Side-chain replacements in a minibinder against a cyclophilin TM1367-like protein

Our target is the cyclophilin TM1367-like domain-containing protein from Nitrososphaerota.

Here is the target sequence: MQQPPAGSVSRFKLTIEIANKGSASAELVRHLAPLTSNAILKALPLQDRIHRYADKFAYIETGLVIGAEKQKTQFRRGDLAYLTTNGSICVFLQDATVQPMNPLGIITGNIEVVESSQPGDVMVVKKA

And here is the 64-residue minibinder we start from: ETIIRNTGKYSFAAFDPDEKEFILKNGNKYTVLKLYFKEDKDGEEYLVLKLKDKDGKKYTWIFY

Predicted complex (target, then binder):
Amino acid sequence: MQQPPAGSVSRFKLTIEIANKGSASAELVRHLAPLTSNAILKALPLQDRIHRYADKFAYIETGLVIGAEKQKTQFRRGDLAYLTTNGSICVFLQDATVQPMNPLGIITGNIEVVESSQPGDVMVVKKA
Amino acid sequence: ETIIRNTGKYSFAAFDPDEKEFILKNGNKYTVLKLYFKEDKDGEEYLVLKLKDKDGKKYTWIFY
Repeated sequence: MQQPPAGSVSRFKLTIEIANKGSASAELVRHLAPLTSNAILKALPLQDRIHRYADKFAYIETGLVIGAEKQKTQFRRGDLAYLTTNGSICVFLQDATVQPMNPLGIITGNIEVVESSQPGDVMVVKKA
Repeated sequence: ETIIRNTGKYSFAAFDPDEKEFILKNGNKYTVLKLYFKEDKDGEEYLVLKLKDKDGKKYTWIFY
């Protein structure tokens, strides 16, 4: 191997902090959606007040404009995805079928802090 | 070769690197020839797409 492949760092560690409550760990998996991942990484830290879509996922609006990329409709508990219609980072709290979203990555630890969060809590997504 | 530089907004209709497809919101479609990350002199990564339109014209599209 004379040269590492392009994108040699394929997973970026993130912290998902819920202000005054704790933090979850996550990974952004670059190859799932490279353009979306690049845009998000360049914009970190991102923060907003949490919204909930029932018990399916928690989300924050990012203000980013990113097109549809590798979209899928089925996600598992702990998945991260980007919802293009309102520019949101979504954290899945249960397995769900939803409108198409760009896949981003996965929670790697302490998802309980996101599950216990309430609408209006502040979520901060940042590099670990 | 035409070079296009995006900063801030990544406004496209669809991108699928596995199917090698890139589509603008105006409907223009491109074949993806290459996708890779580069670092500028300050160590900041940016993403490069090498694209080809239906007439074979090549473009370099850079996302900062």

All the structures and binding effects we discuss are computed predictions, and none has been measured.

1. We begin with p.Leu35Asn, in strand 4 of the binder, and for this variant the predicted strength of binding shrinks. The binder's Leu35 rests against Pro34 in a target helix, whereas the asparagine cannot be placed with confidence. A proline ring offers a nonpolar surface, which presumably suits leucine better than a polar amide. The starting design remains the current lead.

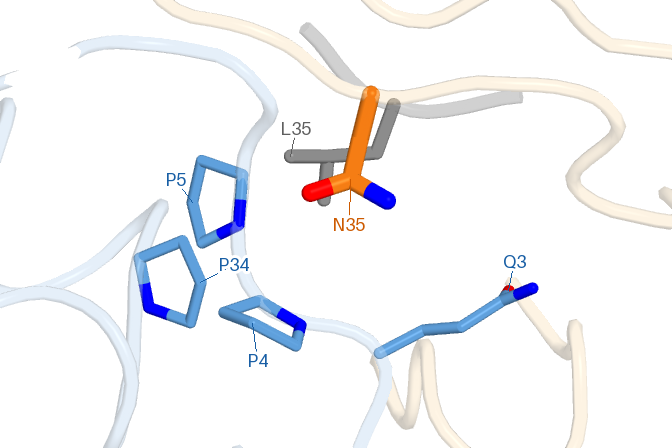
The site of p.Leu35Asn, with the old side chain in gray, the new one in orange, and target residues Gln3, Pro4, Pro5 and Pro34 in blue. Throughout, dashed lines are the polar contacts of just the one model drawn; the text follows the consensus of the predictions, so the two can differ.

2. According to the prediction, p.Leu47Ile, in strand 5, makes the binder far better at holding the target. Leucine and isoleucine both lie against the target's helical residues Pro34, Leu35 and Asn38, so the partners alone do not explain the gain. Isoleucine branches closer to the backbone, which tends to suit a strand and may improve the fit. Elsewhere, the binder's Phe12 picks up a contact with the target's Glu69. We carry Ile47 forward in the current lead.

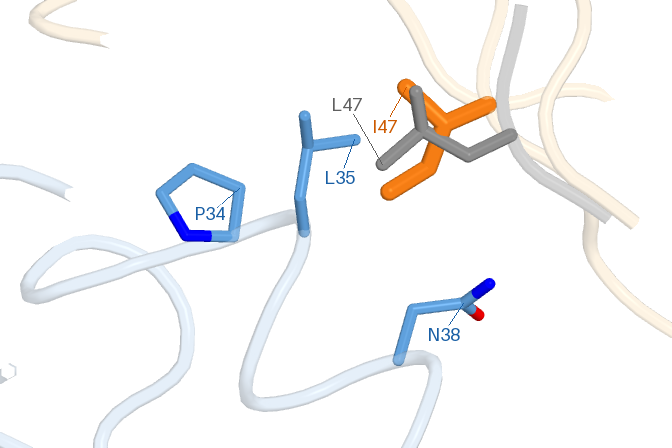
The p.Leu47Ile replacement beside target residues Pro34, Leu35 and Asn38.

3. Introducing p.Phe63Gln into strand 6 of the binder greatly decreases its predicted affinity for the target. The phenylalanine sits against the target's Leu35, while the glutamine only grazes the target's Asn38. The binder's Ile47 also loses touch with the target's Pro34, which suggests that the ring supports the hydrophobic packing around it. We keep Phe63.

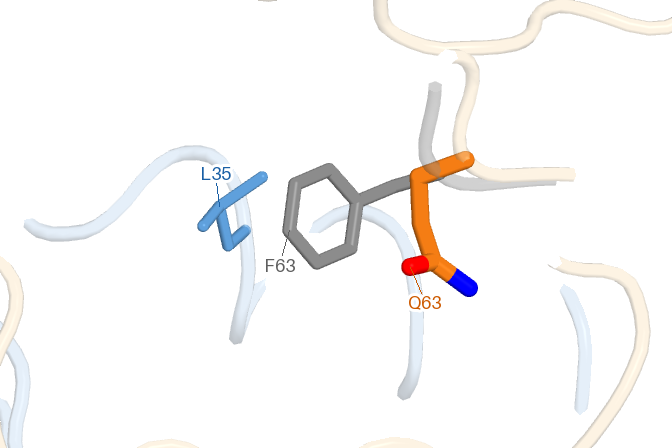
A close view of p.Phe63Gln with the target's Leu35.

4. Per the model, p.Phe15Asp, in strand 2, severely impairs recognition of the target. The side chain of the binder's Phe15 meets the target's Leu35 and Glu69, and its backbone forms hydrogen bonds with the backbone of Ala68 and Lys70 in a target loop. With aspartate, we get no reliable bound arrangement. A short, negative side chain is plausibly a poor neighbor for both a leucine and a glutamate. The current lead stands.

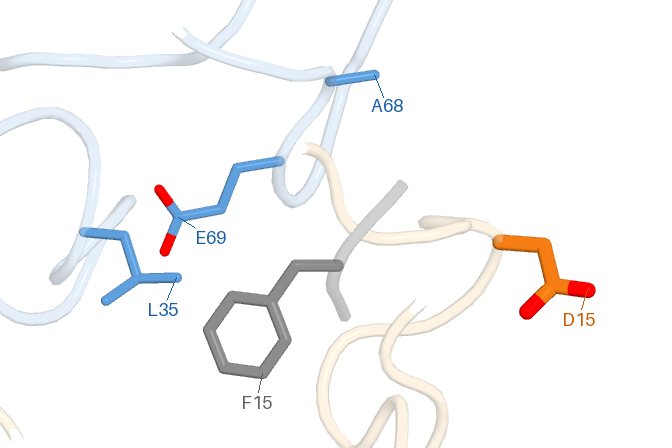
The p.Phe15Asp variant laid onto the earlier design's pose, with target residues Leu35, Ala68 and Glu69.

5. For the p.Ala14Ser variant, also in strand 2, the predicted strength of binding stays about the same. Alanine only brushes the target's Ala68, and serine does likewise, so the added hydroxyl seems to have little to act on. The contact between the binder's Phe12 and the target's Glu69 disappears at no evident cost. The current lead retains Ala14.

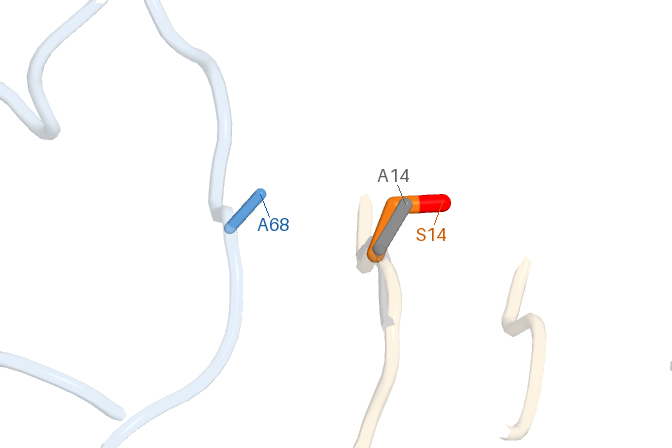
The p.Ala14Ser replacement alongside the target's Ala68.

6. According to the prediction, p.Glu45Gln, in strand 5, makes the binder worse at holding the target. The glutamate forms a salt bridge with the target's Arg30 and a backbone hydrogen bond to the target's Lys42. Glutamine keeps the backbone bond but offers Arg30 only a neutral hydrogen bond. Since the side chains are nearly the same size, we can infer that the negative charge matters. Glu45 stays.

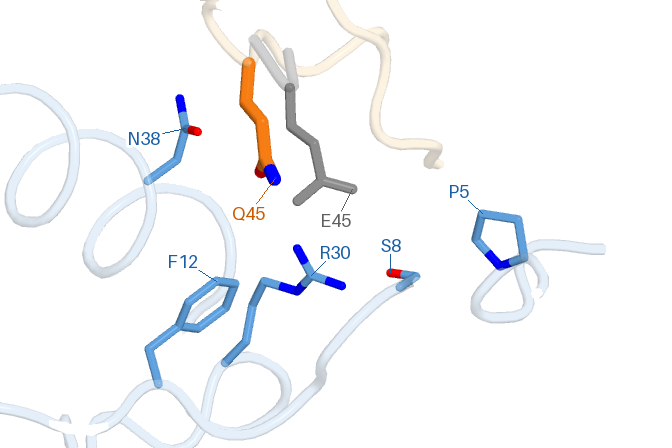
The p.Glu45Gln replacement among target residues Pro5, Ser8, Phe12, Arg30 and Asn38.

7. Introducing p.Ile47Phe into strand 5 sharply lowers the binder's computed affinity. Isoleucine fits against the target's Pro34, Leu35 and Asn38, but the model finds no dependable placement for phenylalanine. Both are hydrophobic, so the likely difficulty is shape: a broad, rigid ring may not fit a space that accepts isoleucine and, less well, leucine. We continue with Ile47.

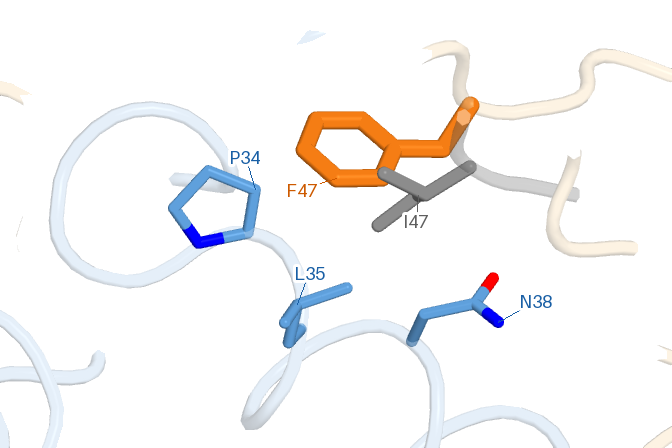
A close view of p.Ile47Phe with target residues Pro34, Leu35 and Asn38.

8. Now we apply p.Leu35Asn to the design carrying Ile47, and per the model it strongly impairs recognition of the target. Once more, a leucine touching the target's Pro34 gives way to an asparagine whose position is uncertain. A loss in both backgrounds strengthens the inference that this part of strand 4 needs a nonpolar side chain. The binder keeps its Leu35.

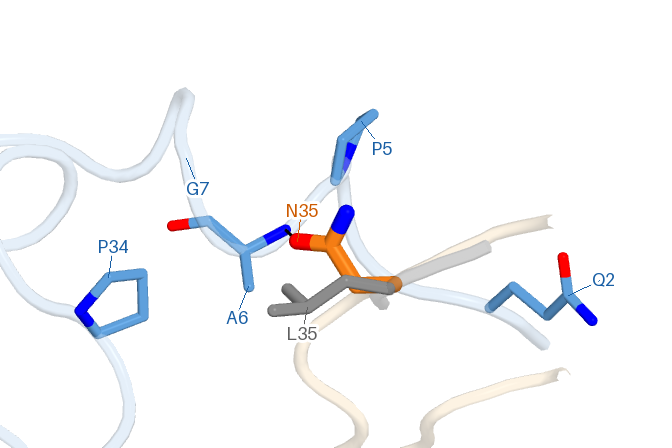
The p.Leu35Asn replacement with target residues Gln2, Pro5, Ala6, Gly7 and Pro34.

9. For the p.Phe63Leu variant, in strand 6, the modelled strength of binding shrinks a great deal. Phenylalanine contacts the target's Leu35, while the leucine variant gives no geometry we can trust. Taken with the glutamine result, this suggests that being nonpolar is not enough here, and that the reach or flat face of the ring counts too. The current lead is unchanged.

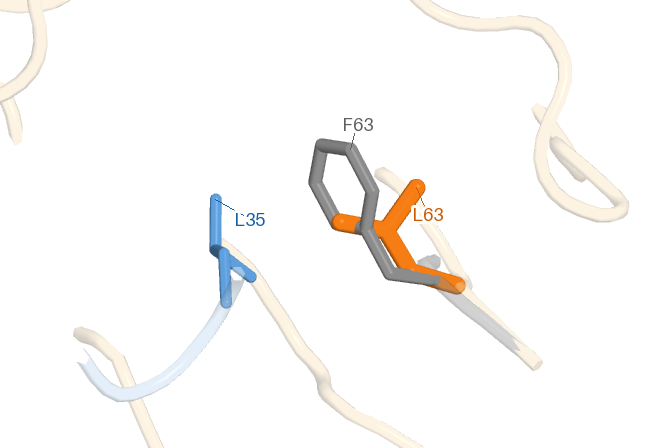
The p.Phe63Leu variant superimposed on the earlier design's pose, with the target's Leu35.

10. According to the prediction, p.Tyr36Met, in strand 4, leaves the binder less able to hold the target. The tyrosine makes only glancing contact with Gln2 and Gln3 near the target's amino terminus, and methionine has no lasting contact at all. Such faint interactions do not really explain the loss, though the ring might help support the binder's own sheet. We retain Tyr36.

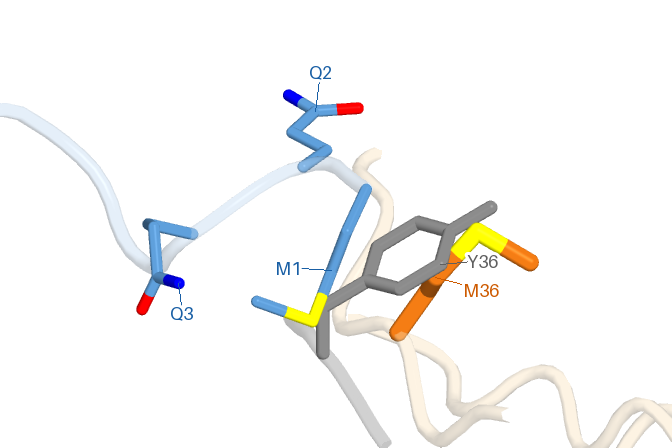
The p.Tyr36Met replacement with target residues Met1, Gln2 and Gln3.

11. Introducing p.Phe37Tyr, one position along strand 4, increases the binder's predicted affinity for the target. The phenylalanine leans on the target's Arg30. Tyrosine preserves that contact and also reaches Pro5, in the target's amino-terminal loop. Its hydroxyl lengthens the side chain without widening the ring, which may let it span the gap between helix and loop. The current lead now carries both Tyr37 and Ile47.

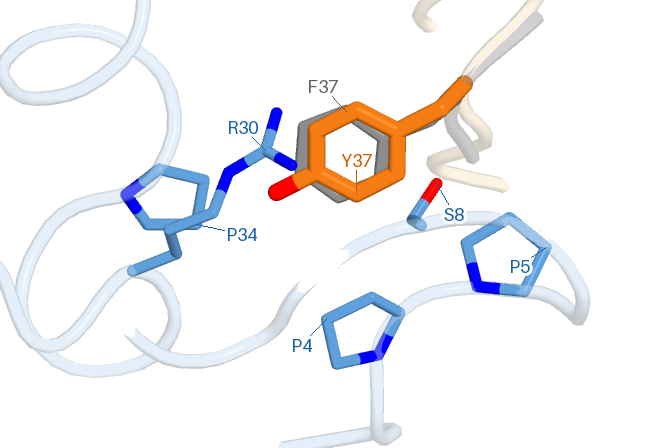
The p.Phe37Tyr replacement among target residues Pro4, Pro5, Ser8, Arg30 and Pro34.

12. Per the model, p.Phe63Gln in this new background greatly impairs recognition of the target. This time glutamine does maintain the ring's contact with the target's Leu35, and the changes appear elsewhere. The binder's Lys9 loses contact with the target's Val65, and the binder's Tyr10 gives up both its packing against target Leu35 and its hydrogen bond to target Asn38. A new contact between binder Phe12 and target Ile66 apparently cannot compensate. The ring again seems to help seat other residues, and we keep it.

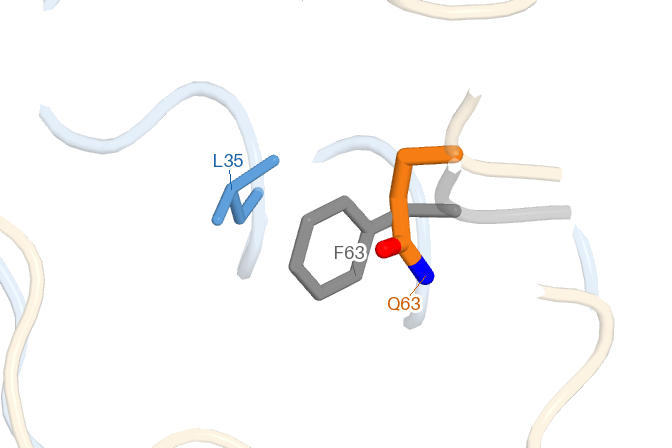
The site of p.Phe63Gln, drawn with the target's Leu35.

13. For the p.Glu45Trp variant, in strand 5, the expected strength of binding falls steeply. In the current lead, the glutamate has a hydrogen bond to target Ser8, as well as its salt bridge with Arg30 and its backbone bond to Lys42. Tryptophan retains only the backbone bond, and the binder's Tyr10 also comes away from the target's Ile66. Losing the polar side-chain contacts while adding bulk may explain why the penalty is heavier than with glutamine. Glu45 remains.

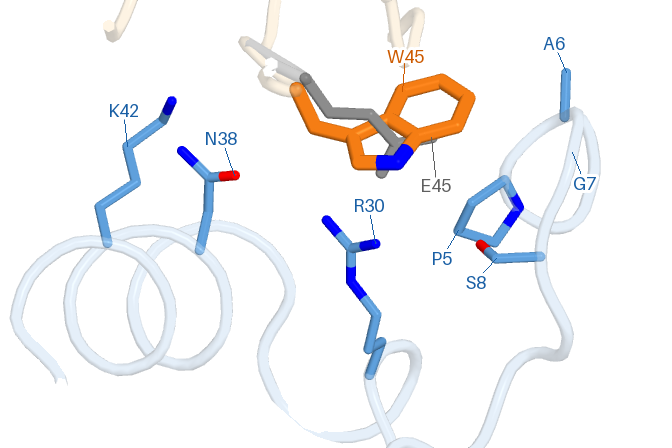
The p.Glu45Trp replacement with target residues including Pro5, Ser8, Arg30, Asn38 and Lys42.

14. According to the prediction, p.Asp18Glu, in a binder loop, weakens the hold on the target. Both acids form a salt bridge with the target's Lys70, and the longer glutamate even adds packing against that lysine. The contacts therefore do not account for the result, although a more flexible side chain may cost more to hold in place. We stay with Asp18.

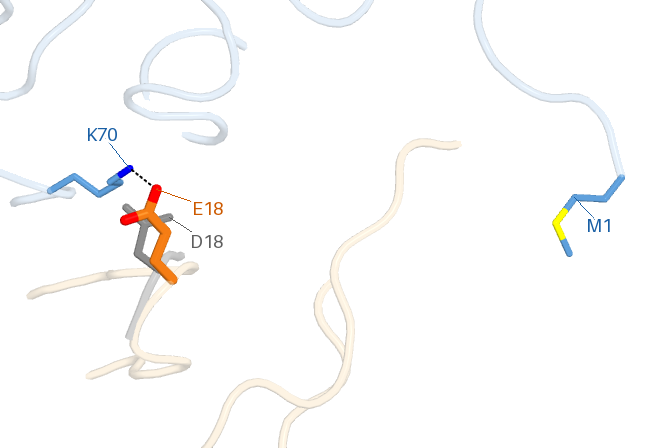
A close view of p.Asp18Glu with target residues Met1 and Lys70.

15. Introducing p.Phe15Arg into strand 2 causes a large decrease in computed affinity. Phenylalanine nestles against the target's Leu35 and Glu69 while its backbone pairs with Ala68 and Lys70. Arginine could in principle attract Glu69, yet the model cannot settle on a bound structure. With both charges faring badly here, the simplest reading is that the position needs an uncharged packing surface. Phe15 stays in the current lead.

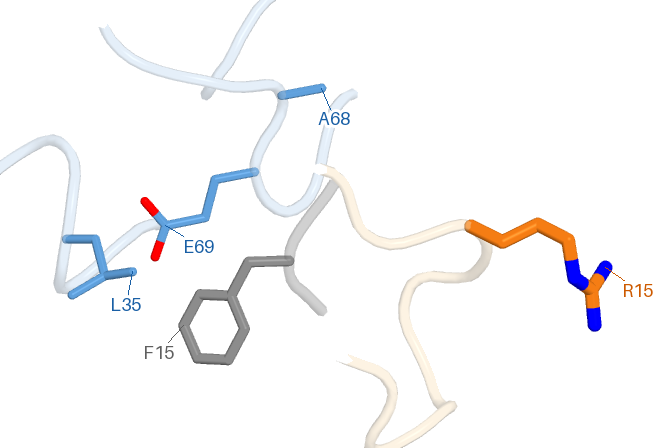
The p.Phe15Arg variant overlaid on the earlier design's pose, with target residues Leu35, Ala68 and Glu69.

16. Per the model, p.Tyr37Trp, in strand 4, is expected to impair recognition of the target. Tyrosine touches the target's Pro5 and Arg30, whereas tryptophan leaves both and lies against the target's Pro34. The larger ring system presumably has to sit differently, so more aromatic surface need not mean a better fit. We keep Tyr37.

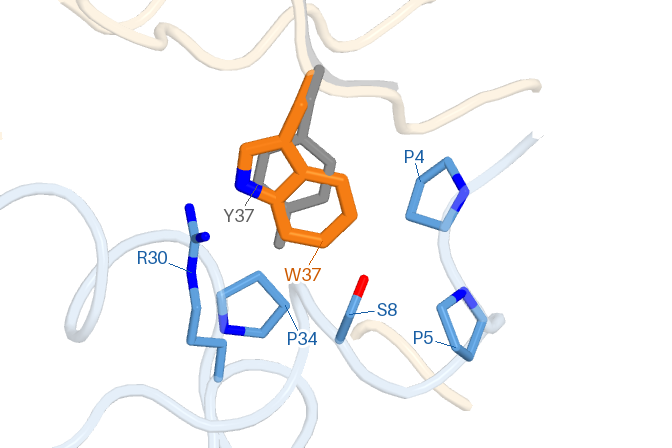
The p.Tyr37Trp replacement among target residues Pro4, Pro5, Ser8, Arg30 and Pro34.

The best design in the series is therefore p.Phe37Tyr + p.Leu47Ile. It is predicted to bind far better than the starting design, and its interface is modelled with confidence.

Here is its sequence: ETIIRNTGKYSFAAFDPDEKEFILKNGNKYTVLKLYYKEDKDGEEYIVLKLKDKDGKKYTWIFY

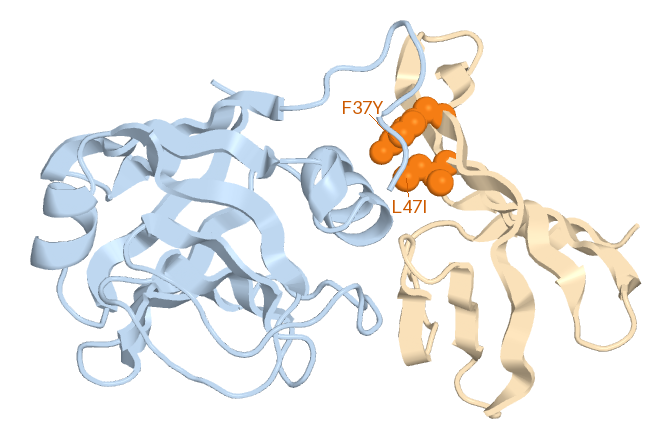
The whole final complex, with the target in pale blue, the binder in pale orange, and the side chains from p.Phe37Tyr + p.Leu47Ile as orange spheres.

So what does this target want from a binder? At its helical patch of Pro34, Leu35 and Asn38, the predictions favor nonpolar side chains of particular shapes: leucine at binder position 35, isoleucine at 47, and phenylalanine at 15 and 63. Along the target loop from Val65 to Lys70, the modelled interface uses backbone hydrogen bonds from the binder's Tyr10, Ala13 and Phe15. The binder's Lys9, Tyr10, Phe12 and Pro17 add packing, although no variant tests those side chains.

Around this core, the predictions favor acids facing the target's positive charges, with binder Glu45 opposite Arg30 and the short binder Asp18 opposite Lys70. They prefer tyrosine at binder position 37, where it reaches the target's Pro5 and Arg30, and, for less clear reasons, tyrosine over methionine at 36. Position 14 accepts alanine or serine about equally.

As for what to avoid in the binder, the predictions disfavor charge at 15, polar amides at 35 and 63, loss of the ring at 63, loss of the acid at 45, a longer acid at 18, and oversized rings at 37 and 47. Keeping the chemical class of a side chain is often not enough on this surface, because its length and branching appear to matter too.